A binder for this site on a 3-hydroxyacyl-CoA dehydrogenase C-terminal domain-containing protein from Alveolata faced a mixed chemical problem. Greasy and aromatic side chains lay among charged ones, across both helices and loops, so a nanobody had to cover the nonpolar surface without stranding polar groups away from water. All structures and binding outcomes described here came from computation, and none was measured.

Target sequence: MGKTCSTSRDTPGFIANRILMPYINEAIFALYENVGTAEDIDKTMKLGTNVPMGPLTLADFVGLDTCLAIMNVLHNDLGDSKYRPCPLLVNYVNAGFLGRKSGRGFYEY

Starting nanobody sequence: QVQLQESGGGLVQAGGSLRLSCAASGTSVSRNEMGWYRQAPGKERELVASIVSLGITNYADSVKGRFTISRDNAKNTVYLQMNSLKPEDTAVYYCAVILDPTGSLKDAIYYWGQGTQVTVSS

The predicted pose of the binder on its target:
């Protein structure tokens, strides 16, 4: 899935990518830094913010290759290292762990 | 308690359009992953389209650009707009809600509607 445009939410799609993808990337950094397991991170965000889907589950739904592509665009366009994709995300994509569509990402499917 | 009722199926010529509806009760279409699946005779049920609480969607490659999943939270209803229909789209179409407490789908619970037949004639 290499598309840069999201669904029928063109304007919210730009906002969602600008905010949602850095949020997902931060959750991946938390996993990378051993703050918790994928399940711990998702559970904490679900309980703490009353959202029905945690960030690592959402990354697997969107596709890790899509998440990486969007983070690279944000990093290049905004020129700030805070948008650098997490090395763990890069490693998962290089390993072919792309999320639900590949049978595994942060979870196994 | 969770109930899903599909409607809008029927017979249509190739190139035509149909809109399927899925009215839900006992669950919220706005907070849960909702999906449309289809099953042709002799084949396994396959995902066609899904939508999650944030409104992010996924589609099977075979329907991208032709089908659109959407929802109306006030009516607690999910839709599948099917355009440019092909004979290969002929199947029973099922609405599903997916309750997935862990996010891995391994222990997900699927609730299914009864299905609605879509037949695309050549």
């Amino acid at each position: 899935m290499g598309k840069t445009c999201s669904t029928s939410r063109d304007t919210p799609g730009f906002i969602a990518n600008r905010i949602l993808m850095p949020y997902i990337n931060e959750a991946i950094f938390a996993l990378y830094e051993n703050v918790g397991t994928a399940e711990d991170i998702d559970k904490t965000m679900k309980l703490g913010t009353n959202v029905p889907m945690g960030p690592l589950t959402l990354a697997d739904f969107v596709g890790l290759d899509t998440c990486l592509a969007i983070m690279n665009v944000l990093h290049n366009d905004l020129g700030d290292s805070k948008y650098r994709p997490c090395p763990l995300l890069v490693n998962y994509v290089n390993a072919g762990f792309l999320g639900r569509k590949s049978g595994r990402g942060f979870y196994e499917y | 308690q969770v109930q899903l009722q599909e409607s809008g199926g029927g017979l249509v010529q190739a190139g035509g359009s149909l809109r399927l509806s899925c009215a839900a009760s006992g669950t919220s279409v706005s907070r849960n992953e909702m999906g449309w699946y289809r099953q042709a005779p002799g084949k396994e049920r396959e995902l066609v389209a899904s939508i999650v609480s944030l409104g992010i969607t996924n589609y099977a490659d075979s329907v991208k650009g032709r089908f659109t999943i959407s929802r109306d939270n006030a009516k607690n209803t999910v839709y599948l707009q099917m355009n440019s229909l092909k004979p290969e789209d002929t199947a029973v179409y099922y609405c599903a809600v997916i309750l997935d407490p862990t996010g891995s789908l391994k222990d997900a619970i699927y609730y299914w509607g009864q299905g609605t037949q879509v037949t695309v004639s050549s």

Residues were numbered sequentially along each chain, not by an antibody scheme. Each round mutated the running best, initially the starting nanobody.

## Round 1: position 104

The first mutation was S to V at position 104, in CDR3, where serine rested against the target's Y107. The variant was predicted to bind far more weakly and was dropped. It had no reliable bound arrangement, so its contacts could not be read. Valine branches close to the backbone and may have crowded a spot that suited a small polar residue.

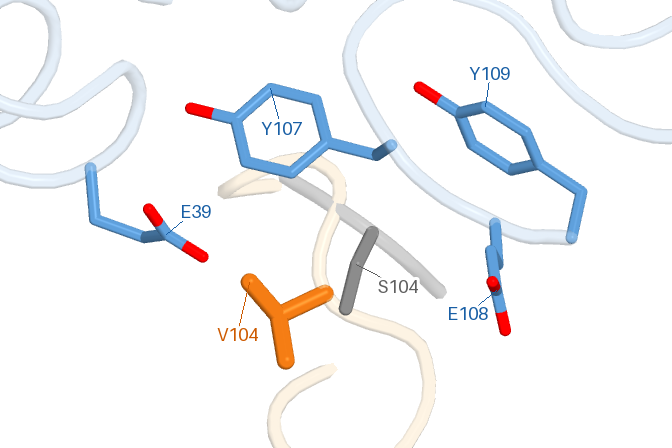
S to V at position 104 near the target's Y107 and Y109, with the old side chain gray, the new one orange and target residues blue. Dashes in these pictures mark polar contacts in a single prediction; the description keeps to bonds found in a majority of the models.

## Round 2: positions 50 and 105

This round combined S to G at position 50, in CDR2, with L to I at position 105, in CDR3. The serine had touched the target's F61, and the leucine its R100 and Y109. A much weaker binder was expected, and the complex was too uncertain to interpret. Removing one side chain or reshaping the other could each have loosened the packing.

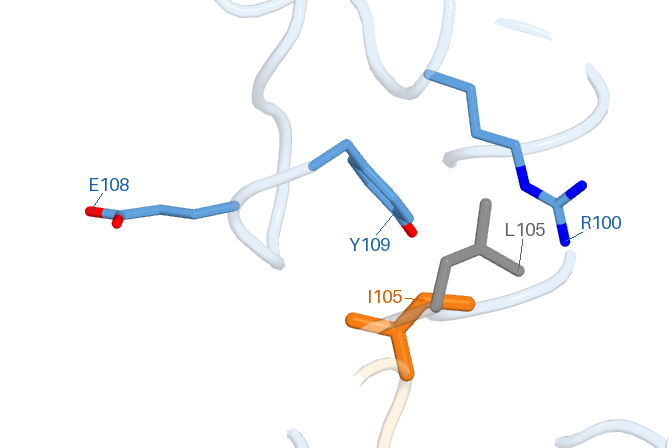
L to I at position 105, overlaid on the earlier pose, beside the target's R100 and Y109.

## Round 3: positions 56 and 58

CDR2 received I to K at position 56 and N to S at position 58. Isoleucine had lain against the target's F61 and V62, while asparagine touched F61 and hydrogen-bonded to its backbone. Predicted binding was far weaker, with no dependable placement on the target. Lysine would bring charge to a greasy patch and serine might fall short of the backbone, but their effects were not separated.

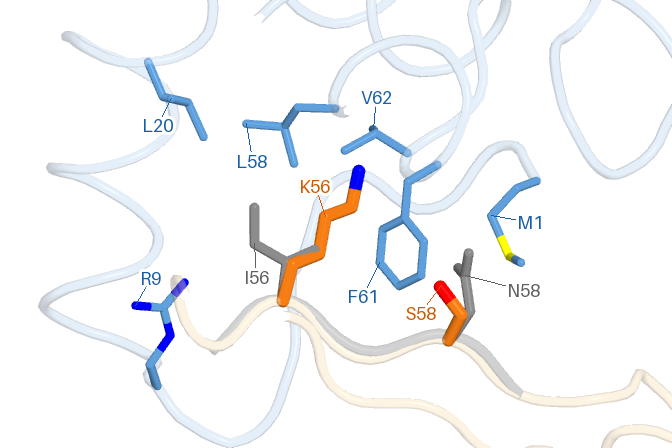
I to K at position 56 and N to S at position 58, overlaid on the earlier pose, near the target's F61 and V62.

## Round 4: position 105

L to R at position 105 replaced the leucine that leaned on the target's R100 and Y109. On its own, this mutation was predicted to make the nanobody bind much more weakly. No trustworthy complex emerged. A plausible explanation was that arginine gave up compact nonpolar packing and placed a positive charge beside the target's own arginine.

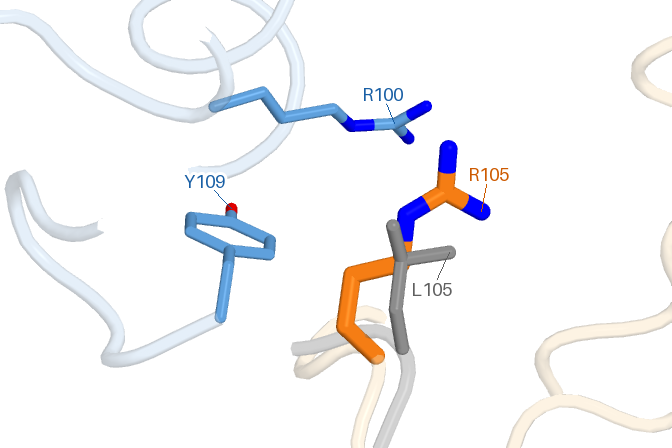
L to R at position 105, superimposed on the earlier pose, with the target's R100 and Y109.

## Round 5: position 31

In CDR1, R to V at position 31 changed a residue that lay against the target's P52. The result was expected to be a weaker binder, and its position on the target was uncertain. Although valine is nonpolar, it may have been too short to reach the proline as the long arginine side chain had.

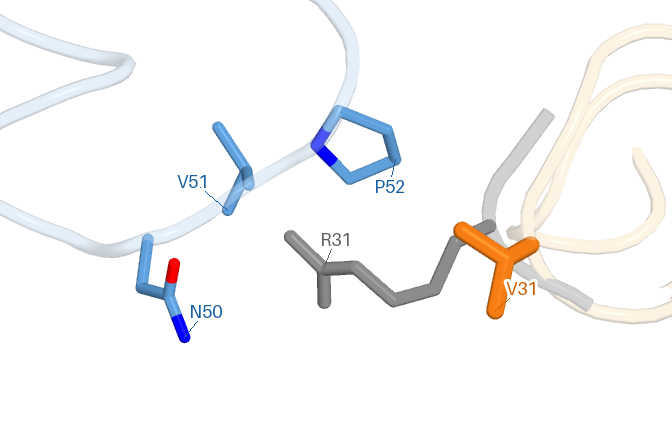
R to V at position 31 beside the target's N50, V51 and P52.

## Round 6: positions 55 and 105

G to R at position 55, in CDR2, came with L to S at position 105. Glycine had made no consistent contact, whereas leucine met the target's R100 and Y109. The pair was predicted to bind far more weakly and gave no clear binding mode. Serine probably could not replace the leucine's packing, and losing glycine may also have strained CDR2.

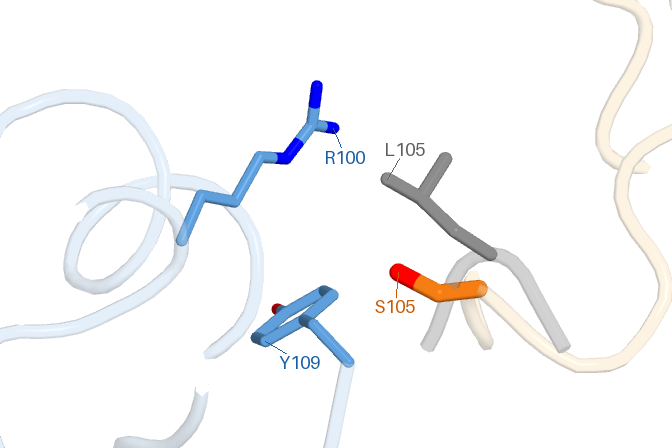
L to S at position 105, laid over the earlier pose, next to the target's R100 and Y109.

## Round 7: position 50

The small residue adjoining the target's F61 was lengthened by S to Q at position 50. A far weaker binder was expected, so the starting nanobody remained the running best. Without a credible complex, the cause could only be inferred: glutamine may have demanded extra room while offering no compensating interaction.

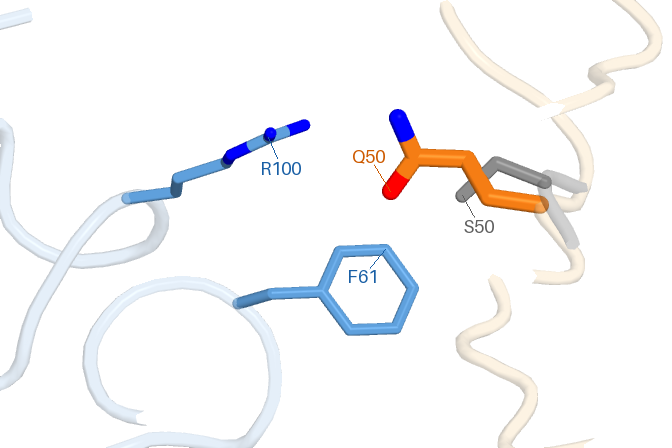
S to Q at position 50 with the target's F61 and R100.

## Round 8: positions 33 and 104

E to A at position 33, in CDR1, was paired with S to Y at position 104. Glutamate had formed a salt bridge with the target's R100, and serine had touched its Y107. This variant was predicted to bind much more weakly and could not be placed reliably. Alanine cannot form a salt bridge, but the bulky tyrosine could equally have been responsible.

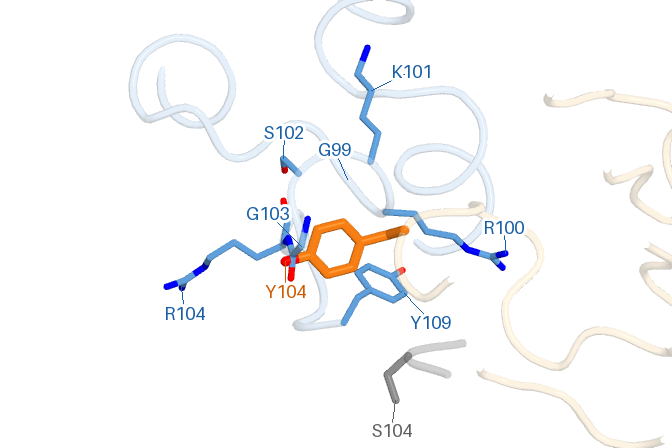
S to Y at position 104, overlaid on the earlier pose, with target residues including R100, K101 and Y109.

## Round 9: positions 50 and 54

The mutations were S to E at position 50 and L to F at position 54, CDR2 sites that had contacted the target's F61 and L20, respectively. Together they were expected to make a weaker binder, and neither was kept.

E50 still touched the target's F61 and formed a salt bridge with its R100, while F54 reached the target's L20 and L58. The nanobody shifted, picking up contacts with the target's N50, M53 and T57 but losing hydrogen bonds to its F61, K46 and Y109. The new interactions apparently did not repay that disruption.

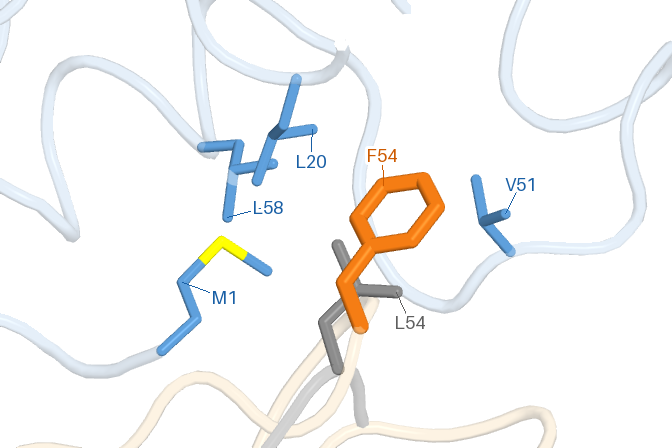
L to F at position 54 among the target's L20, V51 and L58.

## Round 10: position 104

S to F at position 104 put an aromatic ring where serine had met the target's Y107. The prediction was for far weaker binding, with no settled arrangement of the partners. Taken with the valine result, this suggested that the position had little room or needed serine's polarity, despite the aromatic neighbor.

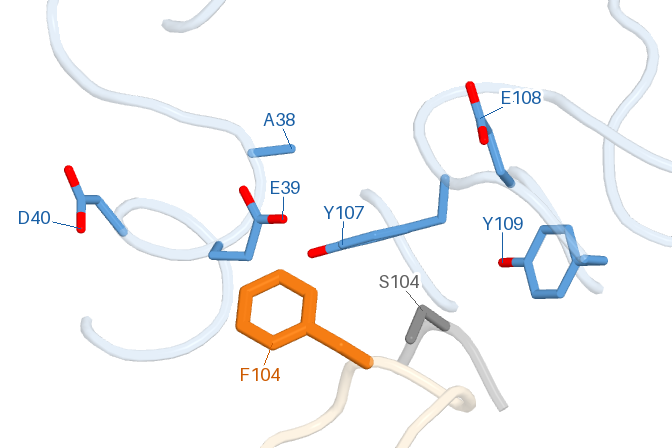
S to F at position 104, superimposed on the earlier pose, near the target's E39, Y107 and Y109.

## Round 11: position 103

G to S at position 103 added a side chain to a CDR3 residue whose backbone hydrogen-bonded to the target's Y109. The variant was expected to be a much weaker binder, and its contacts remained unresolved. Glycine allows backbone angles that other residues disfavor, so even serine may have distorted the loop.

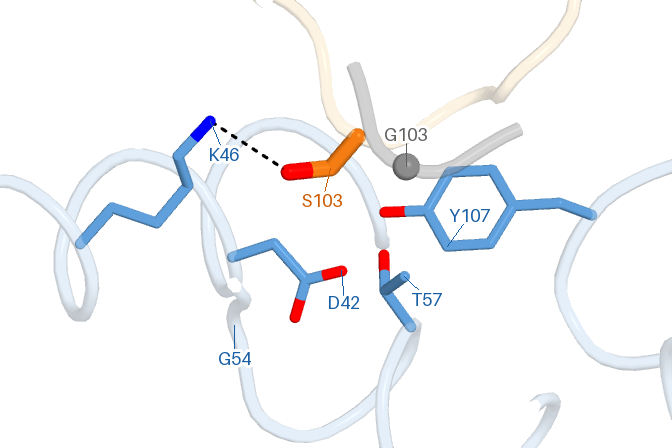
G to S at position 103 near the target's D42, K46, T57 and Y107.

## Round 12: positions 54 and 104

L to F at position 54 was joined by S to F at position 104, replacing residues that touched the target's L20 and Y107, respectively. The combination was predicted to bind far more weakly and yielded no convincing complex. Phenylalanine at 104 had done similar damage alone, so it probably sufficed to explain the result.

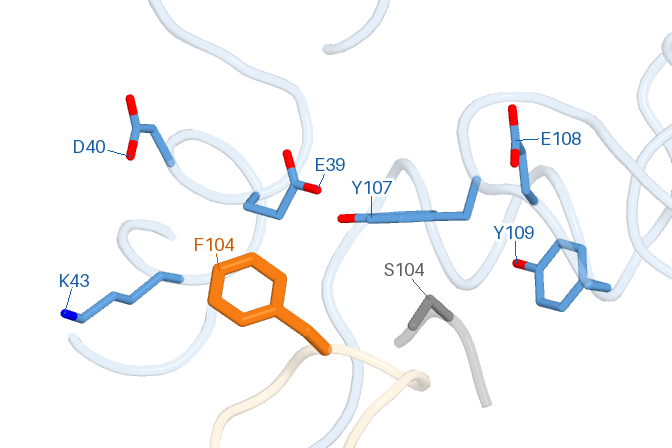
S to F at position 104, laid over the earlier pose, with the target's E39, K43 and Y107.

## Round 13: positions 52 and 101

This round made V to I at position 52, in CDR2, and P to Y at position 101, in CDR3. Valine had sat against the target's M53 and F61, and the proline's backbone had hydrogen-bonded to its K46. The variant was predicted to bind more tightly and became the running best, carrying both mutations forward.

I52 kept the valine's partners. Y101 retained the backbone bond, packed against the target's M53 and hydrogen-bonded to its R100. The binder's L54 gained contact with the target's L58, and the binder's T102 with D42 and K43, while the binder's S53 drew back from the target's P52 and its G103 lost the bond to Y109. Fuller packing and the added hydrogen bond probably helped, though this round could not apportion the credit.

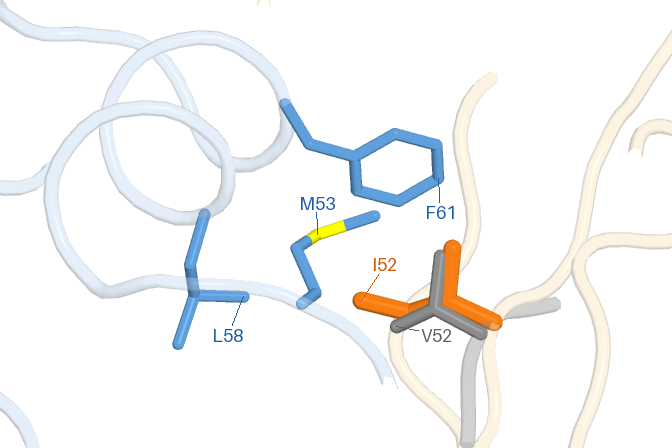
V to I at position 52 with the target's M53, L58 and F61.

## Round 14: position 58

N to Y at position 58 replaced the asparagine that both touched the target's F61 and bonded to its backbone. Compared with the new running best, a weaker binder was expected. Tyrosine still contacted F61 and also reached the target's K101, but the hydrogen bond was gone. The extra surface seemed to be worth less than that bond.

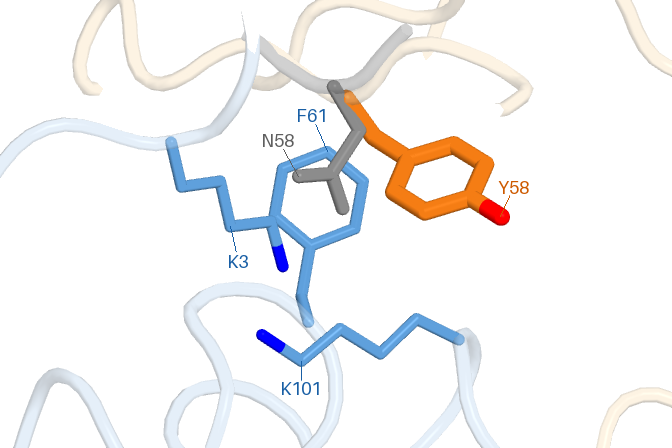
N to Y at position 58 beside the target's K3, F61 and K101.

## Round 15: position 58

The same asparagine, with its hold on the target's F61, was exchanged through N to H at position 58. This variant was predicted to bind more weakly. Histidine lay against the target's F61 and K101 without making the backbone bond, and the binder's T102 lost touch with the target's D42. Since histidine can form hydrogen bonds, asparagine's particular geometry was probably what mattered.

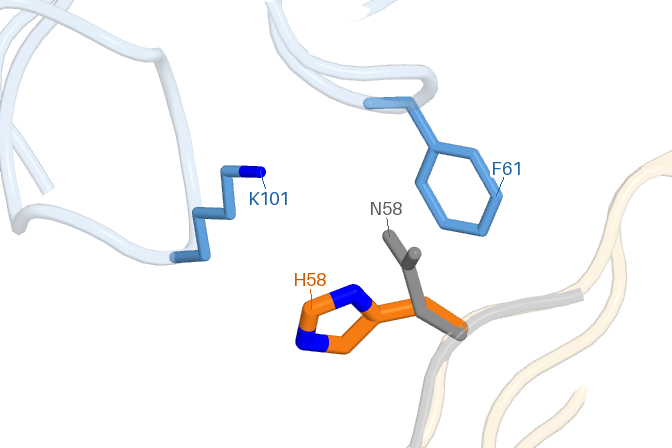
N to H at position 58 with the target's F61 and K101.

## Round 16: position 52

I to T at position 52 altered the residue nestled against the target's M53 and F61. Much weaker binding was predicted, and no reliable complex was obtained. Threonine is branched like isoleucine but smaller and more polar, so it likely covered less of the patch and put a hydroxyl in greasy surroundings.

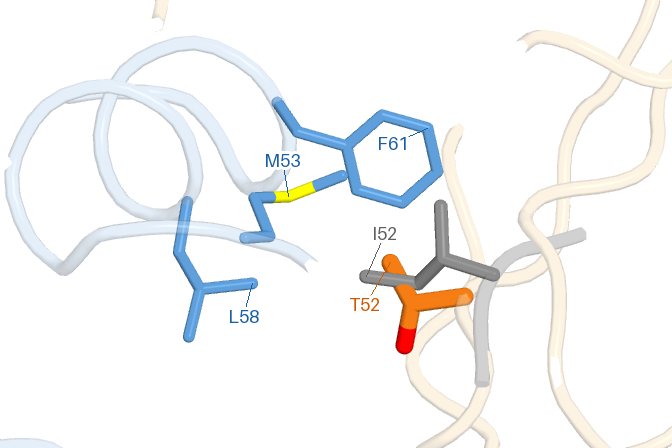
I to T at position 52 near the target's M53, L58 and F61.

## Round 17: position 101

Y to F at position 101 removed the hydroxyl from a tyrosine that touched the target's M53 and hydrogen-bonded to its R100 and, through the backbone, K46. The variant was expected to be a far weaker binder and was set aside.

F101 kept only the backbone bond. The binder's T102 lost its contacts with the target's D42, K43 and T57, although the binder's G103 regained its bond to Y109. The hydroxyl may therefore have positioned both the ring and the adjoining loop.

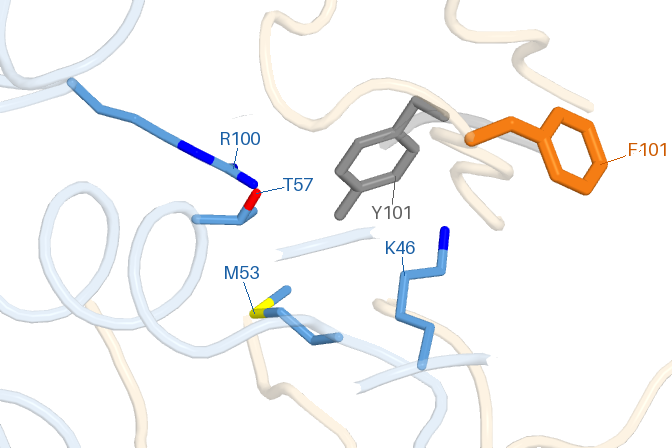
Y to F at position 101 among the target's K46, M53, T57 and R100.

## Round 18: position 53

In CDR2, S to F at position 53 replaced a serine that only grazed the target's P52. The nanobody was predicted to bind more tightly, and it became the running best. Phenylalanine spread across the target's V51, P52 and M53. Covering this nonpolar stretch of loop probably outweighed the lost contact between the binder's T102 and the target's D42.

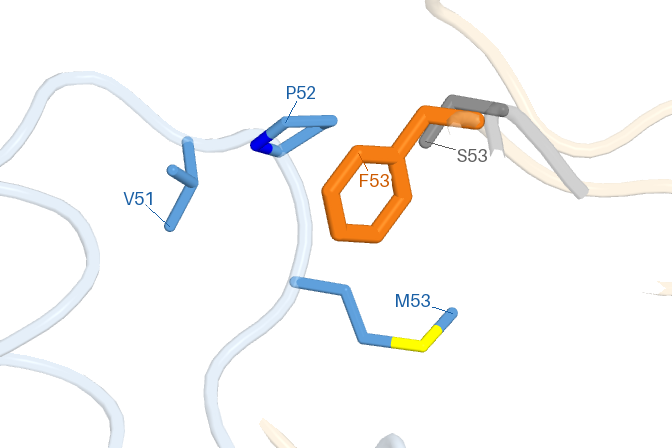
S to F at position 53 beside the target's V51, P52 and M53.

## Round 19: positions 53 and 105

F to L at position 53 was combined with L to N at position 105. Phenylalanine had covered the target's V51, P52 and M53, and leucine had met its R100 and Y109. A much weaker binder was expected, and both mutations were discarded. The bound geometry was unclear, but a smaller side chain at one site or a polar one at the other could have cost nonpolar packing.

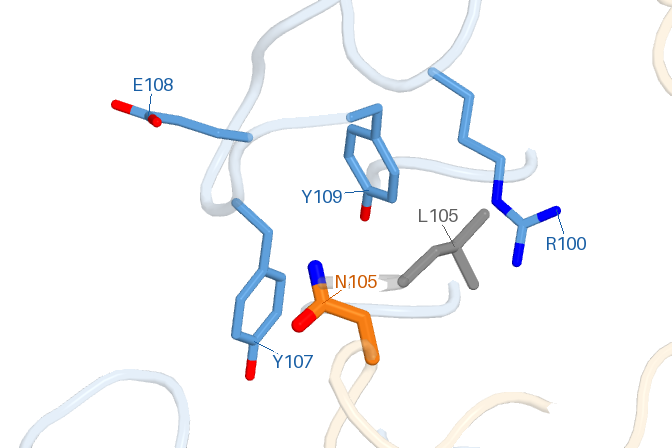
L to N at position 105 near the target's R100, Y107 and Y109.

## The resulting design and the target's preferences

The best design overall came from round 18 and carried V to I at position 52, S to F at position 53 and P to Y at position 101. It was predicted to bind far more tightly than the starting nanobody, with moderate confidence in its modelled interface.

Final sequence: QVQLQESGGGLVQAGGSLRLSCAASGTSVSRNEMGWYRQAPGKERELVASIIFLGITNYADSVKGRFTISRDNAKNTVYLQMNSLKPEDTAVYYCAVILDYTGSLKDAIYYWGQGTQVTVSS

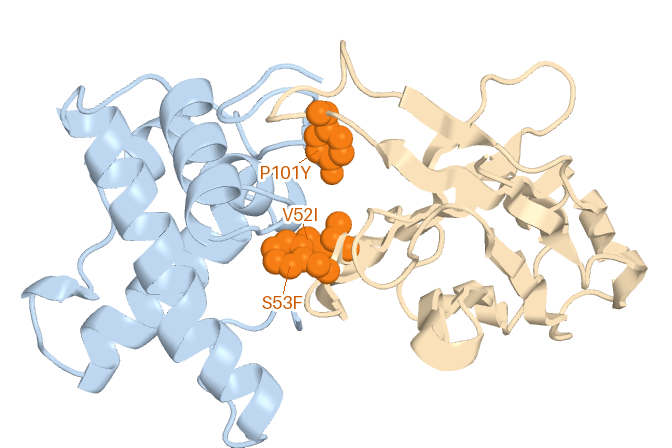
The whole final complex, with the target pale blue, the binder pale orange and side chains that differ from the start as orange spheres.

The predictions favored a nonpolar CDR2 face, with I52 on the target's M53 and F61 and an aromatic F53 across its V51, P52 and M53, flanked by the binder's L54 and I56. In CDR3 they favored tyrosine over phenylalanine at 101, although its hydrogen bond to the target's R100 was not evident in the final model, where it packed against M53 and T57. Leucine was preferred at 105, against the target's R100 and Y109, though only arginine was tested there in isolation.

Around that packing, the predictions favored keeping the binder's N58 for its bond to the backbone of the target's F61, a long R31 by the target's N50 and P52, and small residues at binder positions 50, 103 and 104. The salt bridge from the binder's E33 to the target's R100 persisted, but its value was never tested alone. The changes to avoid were added bulk at those small positions, a polar residue at 52, a positive charge at 105, and rings at 58 that traded a hydrogen bond for more surface.